An aspartate on a helix of Paenibacillus mandelate racemase lies at the centre of this site, where both chains of an antibody Fv meet it. All structures and outcomes here are computed from models of the two proteins together, and none is measured.

Target: MSMPHPVDTELDLNHSRIRDSSIRSIELFQLDRLAYQTIQGAAAAQDRTACLLKISSSGVNGWGLCALPVREPQFDFIKWTSVFGKLKGTSVADAIHFVHEHHSDWGLERYTAGKASLMDLASQYEGGRFFSRQSEVCNGLERSYLIDHSDRYFSFL

Starting Fv: VH: QVQLQQSGPRLVRPSQTLSLTCAISGDSISSSDSSLSWIRQSPSRGLEWLGRTYLNPTGINEYAVSVKSRITVNPDTSRNQFTLQLNSVTPEDTALYYCARRDYHGQGERSYYWGQGTLVTVSS VL: QSALTQPASVSGSPGQSITISCTGTSSDVGNGYKVTWYQQHPDKAPKVLLYTVSERPSGVSSRFSGSKSGNTASLTISGLQAEDQADYHCSSYSGSTGSVFGGGTKLTVL

A model of the two together, with the target as the first chain:
Amino acid sequence: MSMPHPVDTELDLNHSRIRDSSIRSIELFQLDRLAYQTIQGAAAAQDRTACLLKISSSGVNGWGLCALPVREPQFDFIKWTSVFGKLKGTSVADAIHFVHEHHSDWGLERYTAGKASLMDLASQYEGGRFFSRQSEVCNGLERSYLIDHSDRYFSFL
Amino acid sequence: QVQLQQSGPRLVRPSQTLSLTCAISGDSISSSDSSLSWIRQSPSRGLEWLGRTYLNPTGINEYAVSVKSRITVNPDTSRNQFTLQLNSVTPEDTALYYCARRDYHGQGERSYYWGQGTLVTVSS
Amino acid sequence: QSALTQPASVSGSPGQSITISCTGTSSDVGNGYKVTWYQQHPDKAPKVLLYTVSERPSGVSSRFSGSKSGNTASLTISGLQAEDQADYHCSSYSGSTGSVFGGGTKLTVL
């Protein structure tokens, strides 16, 4: 049960840290079943292969999940996730704008993960308790655990 | 230089608990990019992974099915060490026990460190 | 009973190349990139030669290479040298069951 409102409805995108902090790293995890259940709960059923997106700025992380189109015959994890590299080096505020501007060419899943991760990241600069249980669980996971429990991993470090 | 030094008994009686310690020097056990493991080796079973722990997140341990009901791996950050406890041992638990640490450095690079090994005999 | 199948022994002469196989199932070797190879000399701890099928840790000679096809991973040692005489093990991560090992292969350098 969460008291905080959804992150994207409560944010002040003019906050100085959101405007001034730049994205330092981006990590993509094609999760296996165990990692997915750890993040979503032990009873969670995974109907589709999930991608976890981690975006980091100034010592804080934002997290987003999406489904991967792994059943498409020419699907390549690295190629499909490479669009997120455009966010590296941009301010958090500019990255949010960029993801919004690319909604149609990124498609629903990449837009969903990108928006969720950036809003999660941004909410942490406001000092409130607006991040989700998913974000709390993910922030408690080691990179080593996530990599060990991913079928594929790709990063812009 | 990260080094792993093992300690613990070499003889344990059946039904007792086997406890081994792996002390880490040259780095902190609480590194966010490390995993810690116990592995054993015997002539009859070869190499056998027993368990792995990640210090962050809390409570994430992975254990081999063959020992899951009897094993606990405990990190101790204040002493910069981690332990293996294996309950209700039988002669089939006689083996050379190793601790191991894997560090992840980004860009896919990894470093591996092993303890020197402790031969444990389970016998009356 | 090893979960992964390796030949019990292989041999080669100095300068030759040899290959050691490691065969599992679609649930382990055939699933993703989580295969590790180890070299073990007598009375020593195993040493990781390759991880994620083909990646070498710092300090491991490029004479050691790895590949995977289907459910079989392969370790190739080129330019065989006397010090390569050792036991070689493979392992794979198998979803929720953790790590599983092959039975090991004794390499003799003739």

That aspartate is D148. Binder residues are marked heavy or light, and unmarked residues are the target's. Numbering runs sequentially along each chain and follows no antibody scheme. The baseline is the best design so far.

Problem: Heavy Y54, in CDR-H2, lies against S144 and Y145 and hydrogen-bonds to D148. What does heavy Y54->I do?

Solution: The predicted loss is large, and the model finds no reliable placement for the binder. Isoleucine probably cannot replace the flat ring and its hydroxyl. The start remains the baseline.

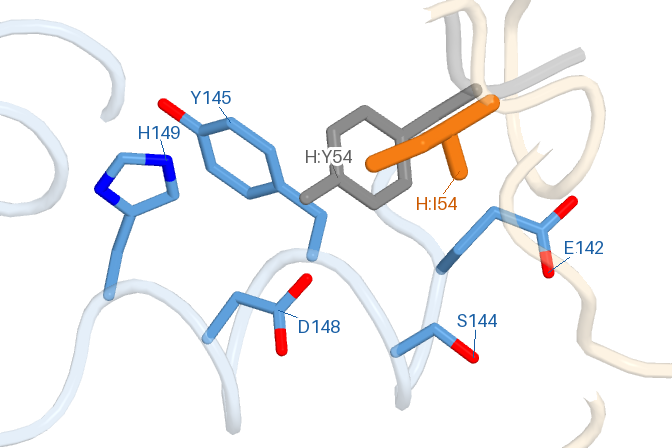
Heavy Y54->I, old side chain gray and new orange, with target residues including S144, Y145 and D148 in blue. The close-ups each come from a single predicted structure, whose polar contacts are dashed; only those that persist from model to model count as bonds in the text.

Problem: Heavy Y54->F keeps the ring that meets S144 and Y145 and removes the hydroxyl that meets D148. How does it fare?

Solution: It ranks far worse, again without a dependable pose. Since only the hydroxyl differs, its bond to D148 is probably central.

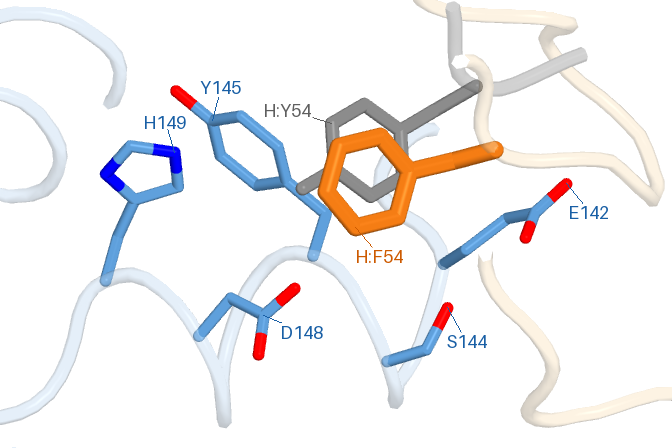
Heavy Y54->F beside S144, Y145 and D148.

Problem: Heavy G106, in CDR-H3, just grazes L157. What follows from heavy G106->L?

Solution: This design is expected to be a stronger binder and becomes the baseline. Leucine brushes R143 and L157. Added nonpolar surface or a less flexible loop may help, though such faint contacts explain little.

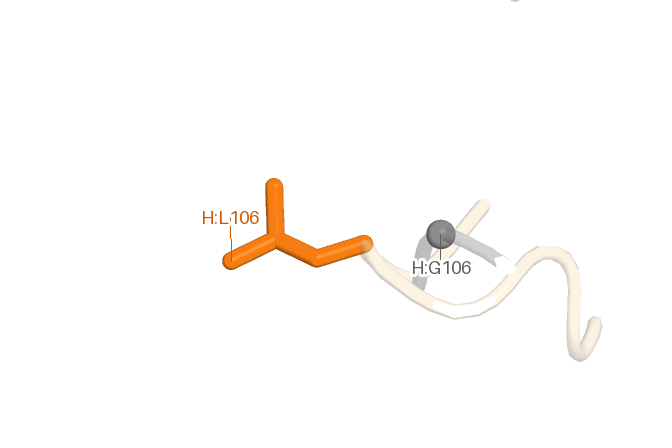
Heavy G106->L, with no target residue near enough to draw.

Problem: Light G32, in CDR-L1, is in faint contact with D151. What about light G32->Q?

Solution: The ranking hardly moves, so glycine stays. Glutamine also only skims D151, and its amide finds no steady partner.

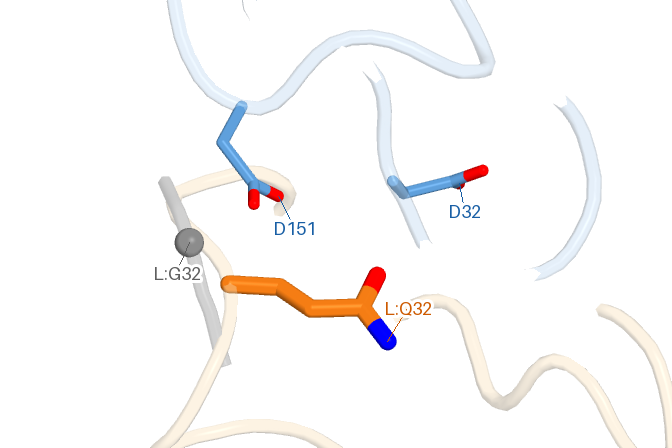
Light G32->Q near the target's D32 and D151.

Problem: In the current baseline, heavy Y54 rests on S144, Y145 and D148, still hydrogen-bonding to the aspartate. How does an amide serve, in heavy Y54->Q?

Solution: By the model, this design is far less likely to bind, and its pose is uncertain. Glutamine can donate a hydrogen bond, but presumably lacks the ring's reach, rigidity and packing surface.

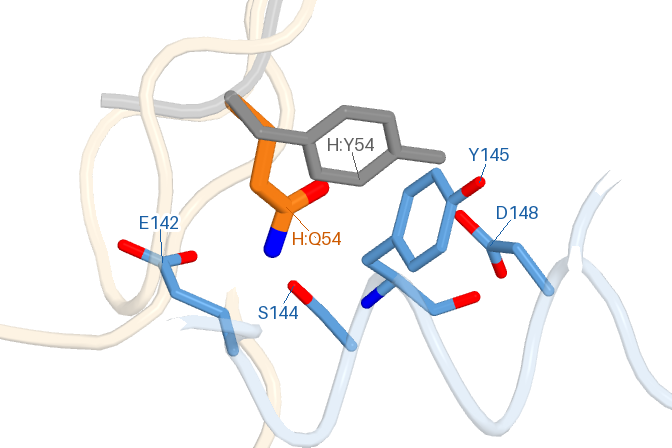
Heavy Y54->Q with E142, S144, Y145 and D148.

Problem: With heavy L106 present and the tyrosine making those same contacts, what does heavy Y54->F do?

Solution: It is again predicted to be severely damaging, with no trustworthy pose. Taken together, the substitutions suggest that this position needs both ring and hydroxyl. Tyrosine stays.

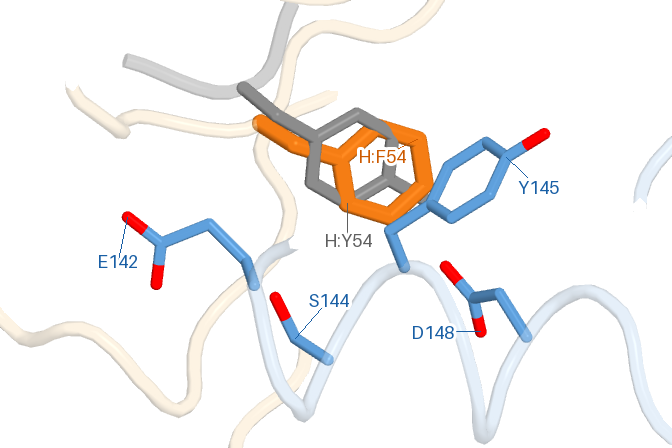
Heavy Y54->F with E142, S144, Y145 and D148.

Problem: Light Y33, in CDR-L1, leans on R152 and hydrogen-bonds to it. Where does light Y33->L rank?

Solution: It ranks about level and is not carried forward. Leucine keeps the packing against R152 without the hydrogen bond, which suggests that the bond adds little.

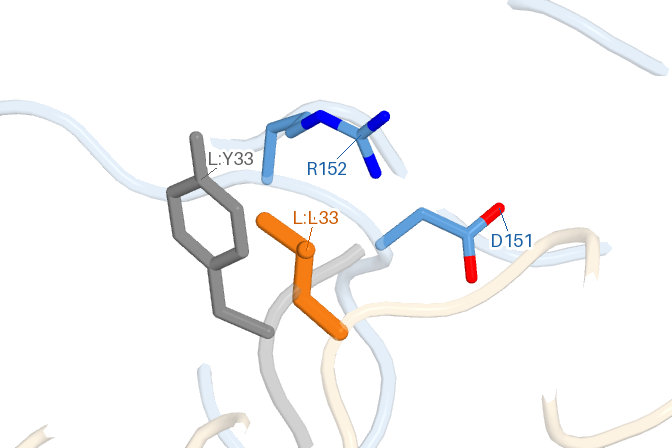
Light Y33->L beside D151 and R152.

Problem: Heavy Y104, in CDR-H3, covers S144 and I147 and hydrogen-bonds to D148. What happens with heavy Y104->S?

Solution: The mutation is predicted to be tolerated, and the baseline stands. Serine touches and hydrogen-bonds to S144. Heavy D33 and heavy R102 gain hydrogen bonds with S144 too, and heavy L106 reaches E27. These additions may offset the lost ring.

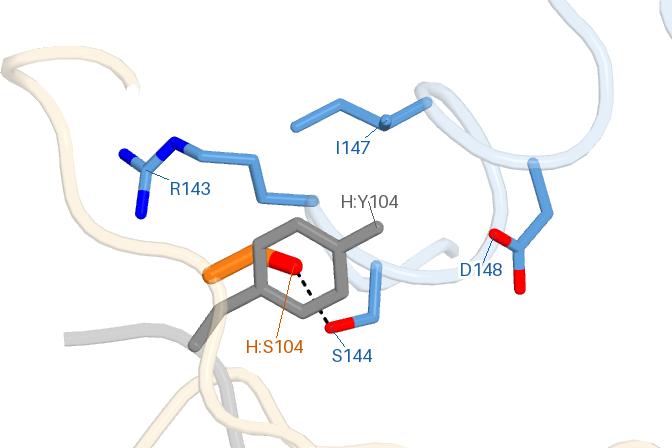
Heavy Y104->S among R143, S144, I147 and D148.

Problem: Heavy R110, in CDR-H3, only brushes I147. What comes of heavy R110->K, which keeps the positive charge?

Solution: Predicted binding is essentially unchanged, and arginine stays. Lysine holds no lasting contact with the target, while light K34 gains a hydrogen bond to the S150 backbone. The touch on I147 seems dispensable.

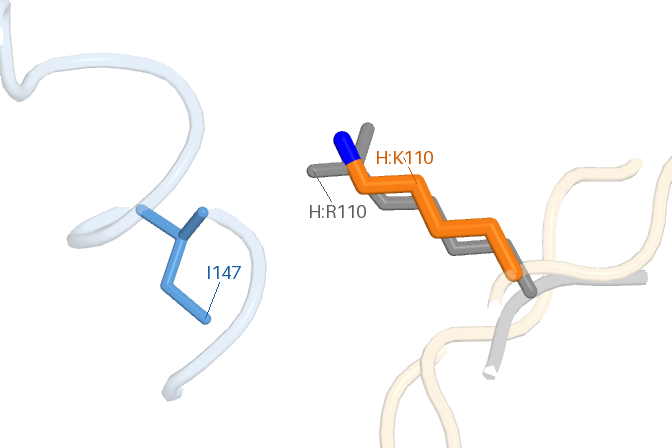
Heavy R110->K near I147.

Problem: Heavy P57, in CDR-H2, makes marginal contact with G140. How does heavy P57->I compare?

Solution: It ranks about the same and is not adopted. Isoleucine makes equally little contact with G140, and the loop apparently does not depend on proline's stiffness.

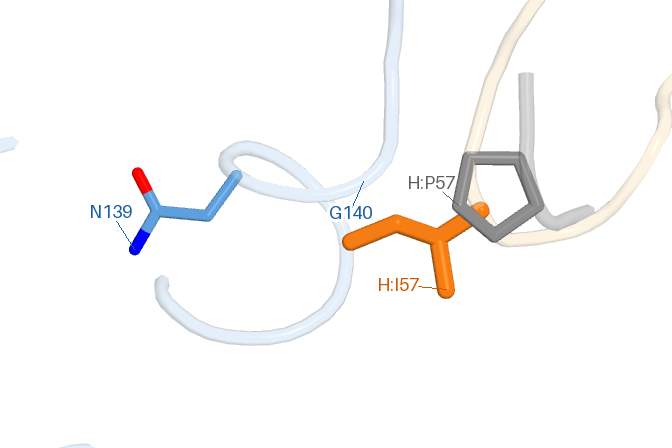
Heavy P57->I near N139 and G140.

Problem: Light N31, in CDR-L1, skims D151. What is the effect of light N31->Y?

Solution: Neither gain nor loss is predicted, so asparagine remains. The new ring settles against D32, but light Y93 loses its hydrogen bond to H149. The two changes may cancel.

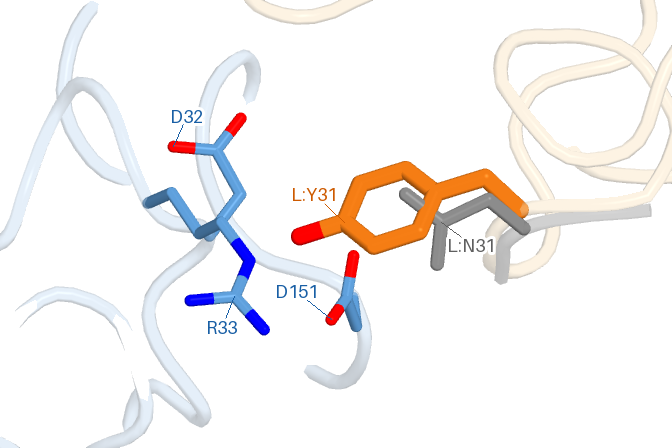
Light N31->Y with the target's D32, R33 and D151.

Problem: Light K34, in CDR-L1, forms a salt bridge with D151 and a hydrogen bond to the D148 backbone. What does light K34->E do?

Solution: The design is expected to be a weaker binder, and lysine is kept. Glutamate makes no stable contact. It cannot donate that hydrogen bond, and the nearby aspartates probably repel it.

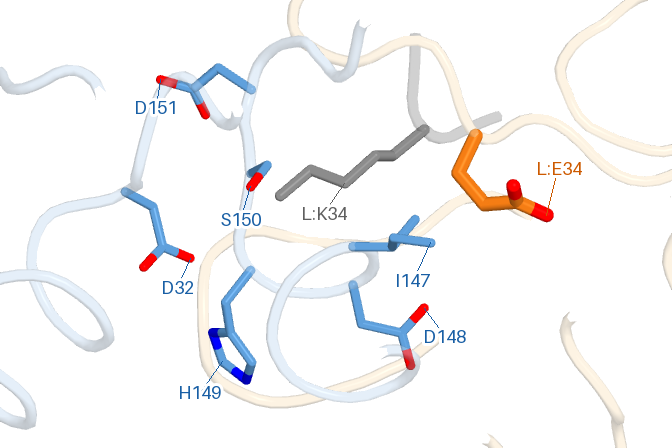
Light K34->E with target residues including D32, D148 and D151.

Problem: Heavy S34, in CDR-H1, lightly touches E142 and S144. How does heavy S34->D fare?

Solution: It is predicted to be neutral, leaving the baseline as it is. Aspartate makes the same glancing contacts, perhaps too loose for the like charge of E142 to matter.

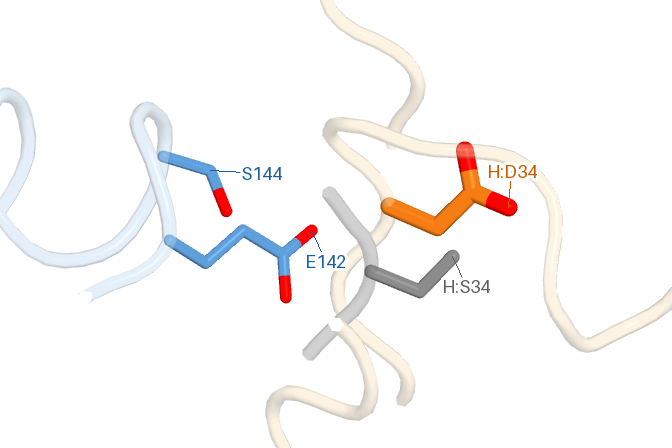
Heavy S34->D near E142 and S144.

Problem: Heavy N56, in CDR-H2, rests against E142 and hydrogen-bonds to it through its own backbone. What follows from heavy N56->G?

Solution: This is a predicted gain and the new baseline. Glycine gives up the packing but keeps the backbone bond, and heavy T58 gains a backbone-to-backbone hydrogen bond with G140. Glycine's conformational freedom probably lets the loop fit more closely.

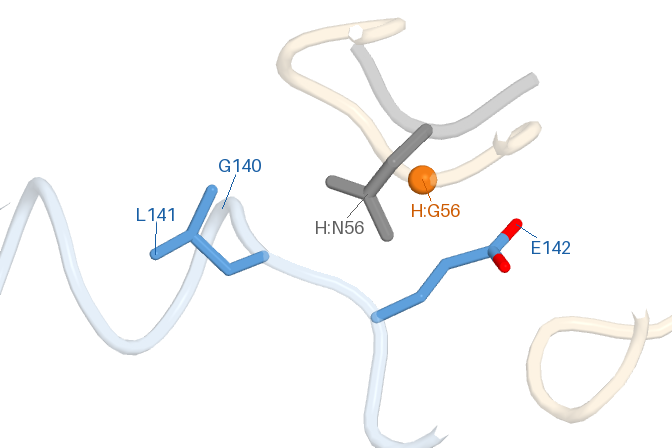
Heavy N56->G beside G140, L141 and E142.

Problem: Heavy R110 now grazes I147 and D148. What happens when heavy R110->D reverses its charge?

Solution: The design ranks better and becomes the baseline. Aspartate itself makes no steady contact. Elsewhere, heavy L106 meets E27 and light Y33 pairs its backbone with that of D151, while light K34 loses a salt bridge to D32. Since lysine here changes little, charge or shorter length may be shifting the loops, but the contacts do not settle the cause.

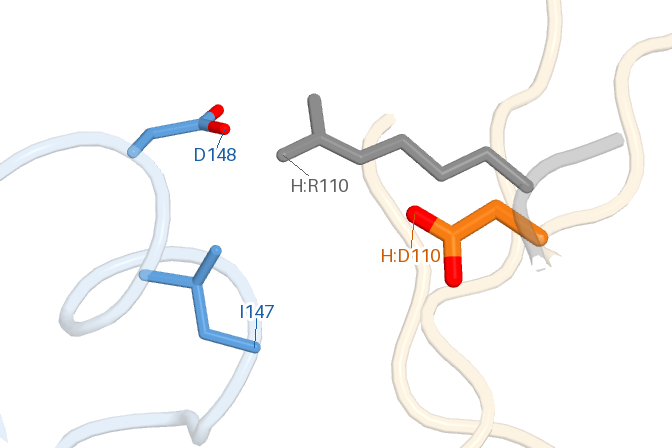
Heavy R110->D near I147 and D148.

Problem: Heavy T58, in CDR-H2, hydrogen-bonds to the G140 backbone through both its backbone and its hydroxyl. Where does heavy T58->I rank?

Solution: It comes out about even, and threonine stays. Isoleucine keeps the backbone bond and nestles against V137, G140 and L141. That packing plausibly compensates for the missing hydroxyl.

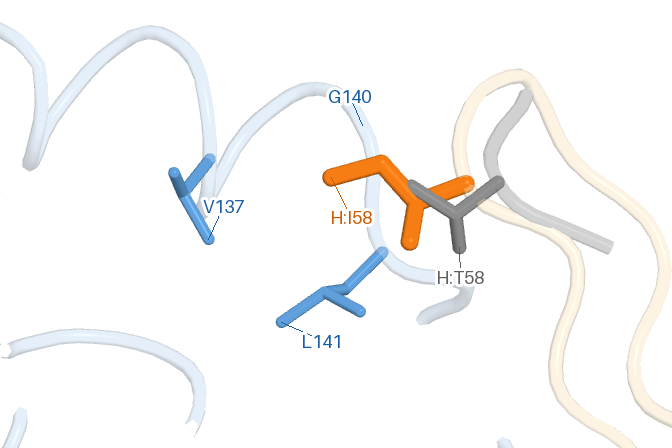
Heavy T58->I with V137, G140 and L141.

Problem: Light Y93, in CDR-L3, lies against H149 and hydrogen-bonds to it. What does light Y93->K do?

Solution: It is predicted to be tolerated, with no real advantage, and is not kept. Lysine touches D32 and H149 and forms salt bridges with D32 and D151. Light K34 moves its hydrogen bond from the backbone of D148 to that of I147. The new bridges may only repay the lost tyrosine bond and the cost of stripping water from the charges.

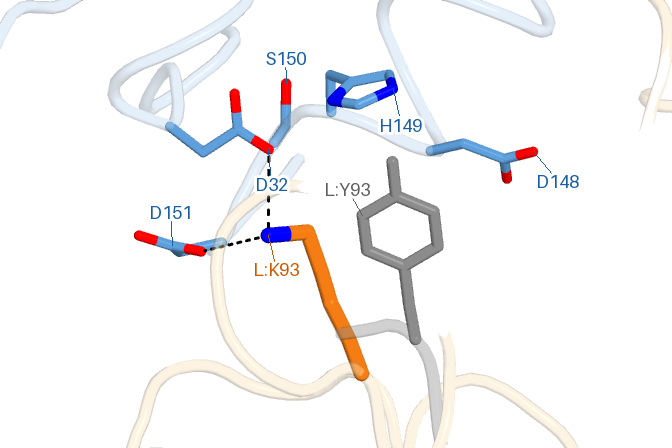
Light Y93->K with target residues including D32, H149 and D151.

The best design overall carries heavy N56->G/G106->L/R110->D and is expected to be a far stronger binder than the start.

Final Fv: VH: QVQLQQSGPRLVRPSQTLSLTCAISGDSISSSDSSLSWIRQSPSRGLEWLGRTYLGPTGINEYAVSVKSRITVNPDTSRNQFTLQLNSVTPEDTALYYCARRDYHLQGEDSYYWGQGTLVTVSS VL: QSALTQPASVSGSPGQSITISCTGTSSDVGNGYKVTWYQQHPDKAPKVLLYTVSERPSGVSSRFSGSKSGNTASLTISGLQAEDQADYHCSSYSGSTGSVFGGGTKLTVL

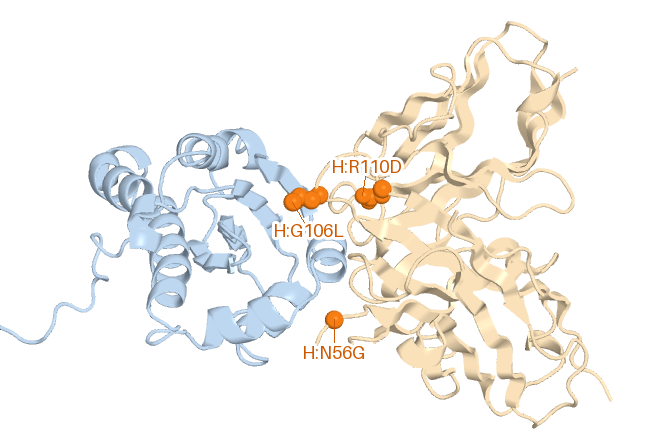
The final complex, target pale blue and binder pale orange, with side chains that differ from the start as orange spheres.

What, then, does this target want? The predictions favor a binder organised around D148. Above all they favor tyrosine at heavy 54, with its ring on S144 and Y145 and its hydroxyl on the aspartate. In the confidently modelled final complex, heavy R52 and heavy R102 also form salt bridges with D148, though neither is varied here. Lysine at light 34 suits the neighbouring acidic patch and its backbone carbonyls.

Around that core, the predictions favor glycine at heavy 56, which seems to let CDR-H2 pair with the G140 backbone, and leucine at heavy 106, which ends up against E27, R143 and L157. They prefer aspartate to arginine at heavy 110, apparently for indirect reasons. Heavy 34, 57, 58 and 104 and light 31, 32, 33 and 93 each accept the substitution tried, without a predicted gain even where contacts are added. The changes to avoid, by the model, are removing either the ring or the hydroxyl of heavy Y54 and placing an acid at light 34.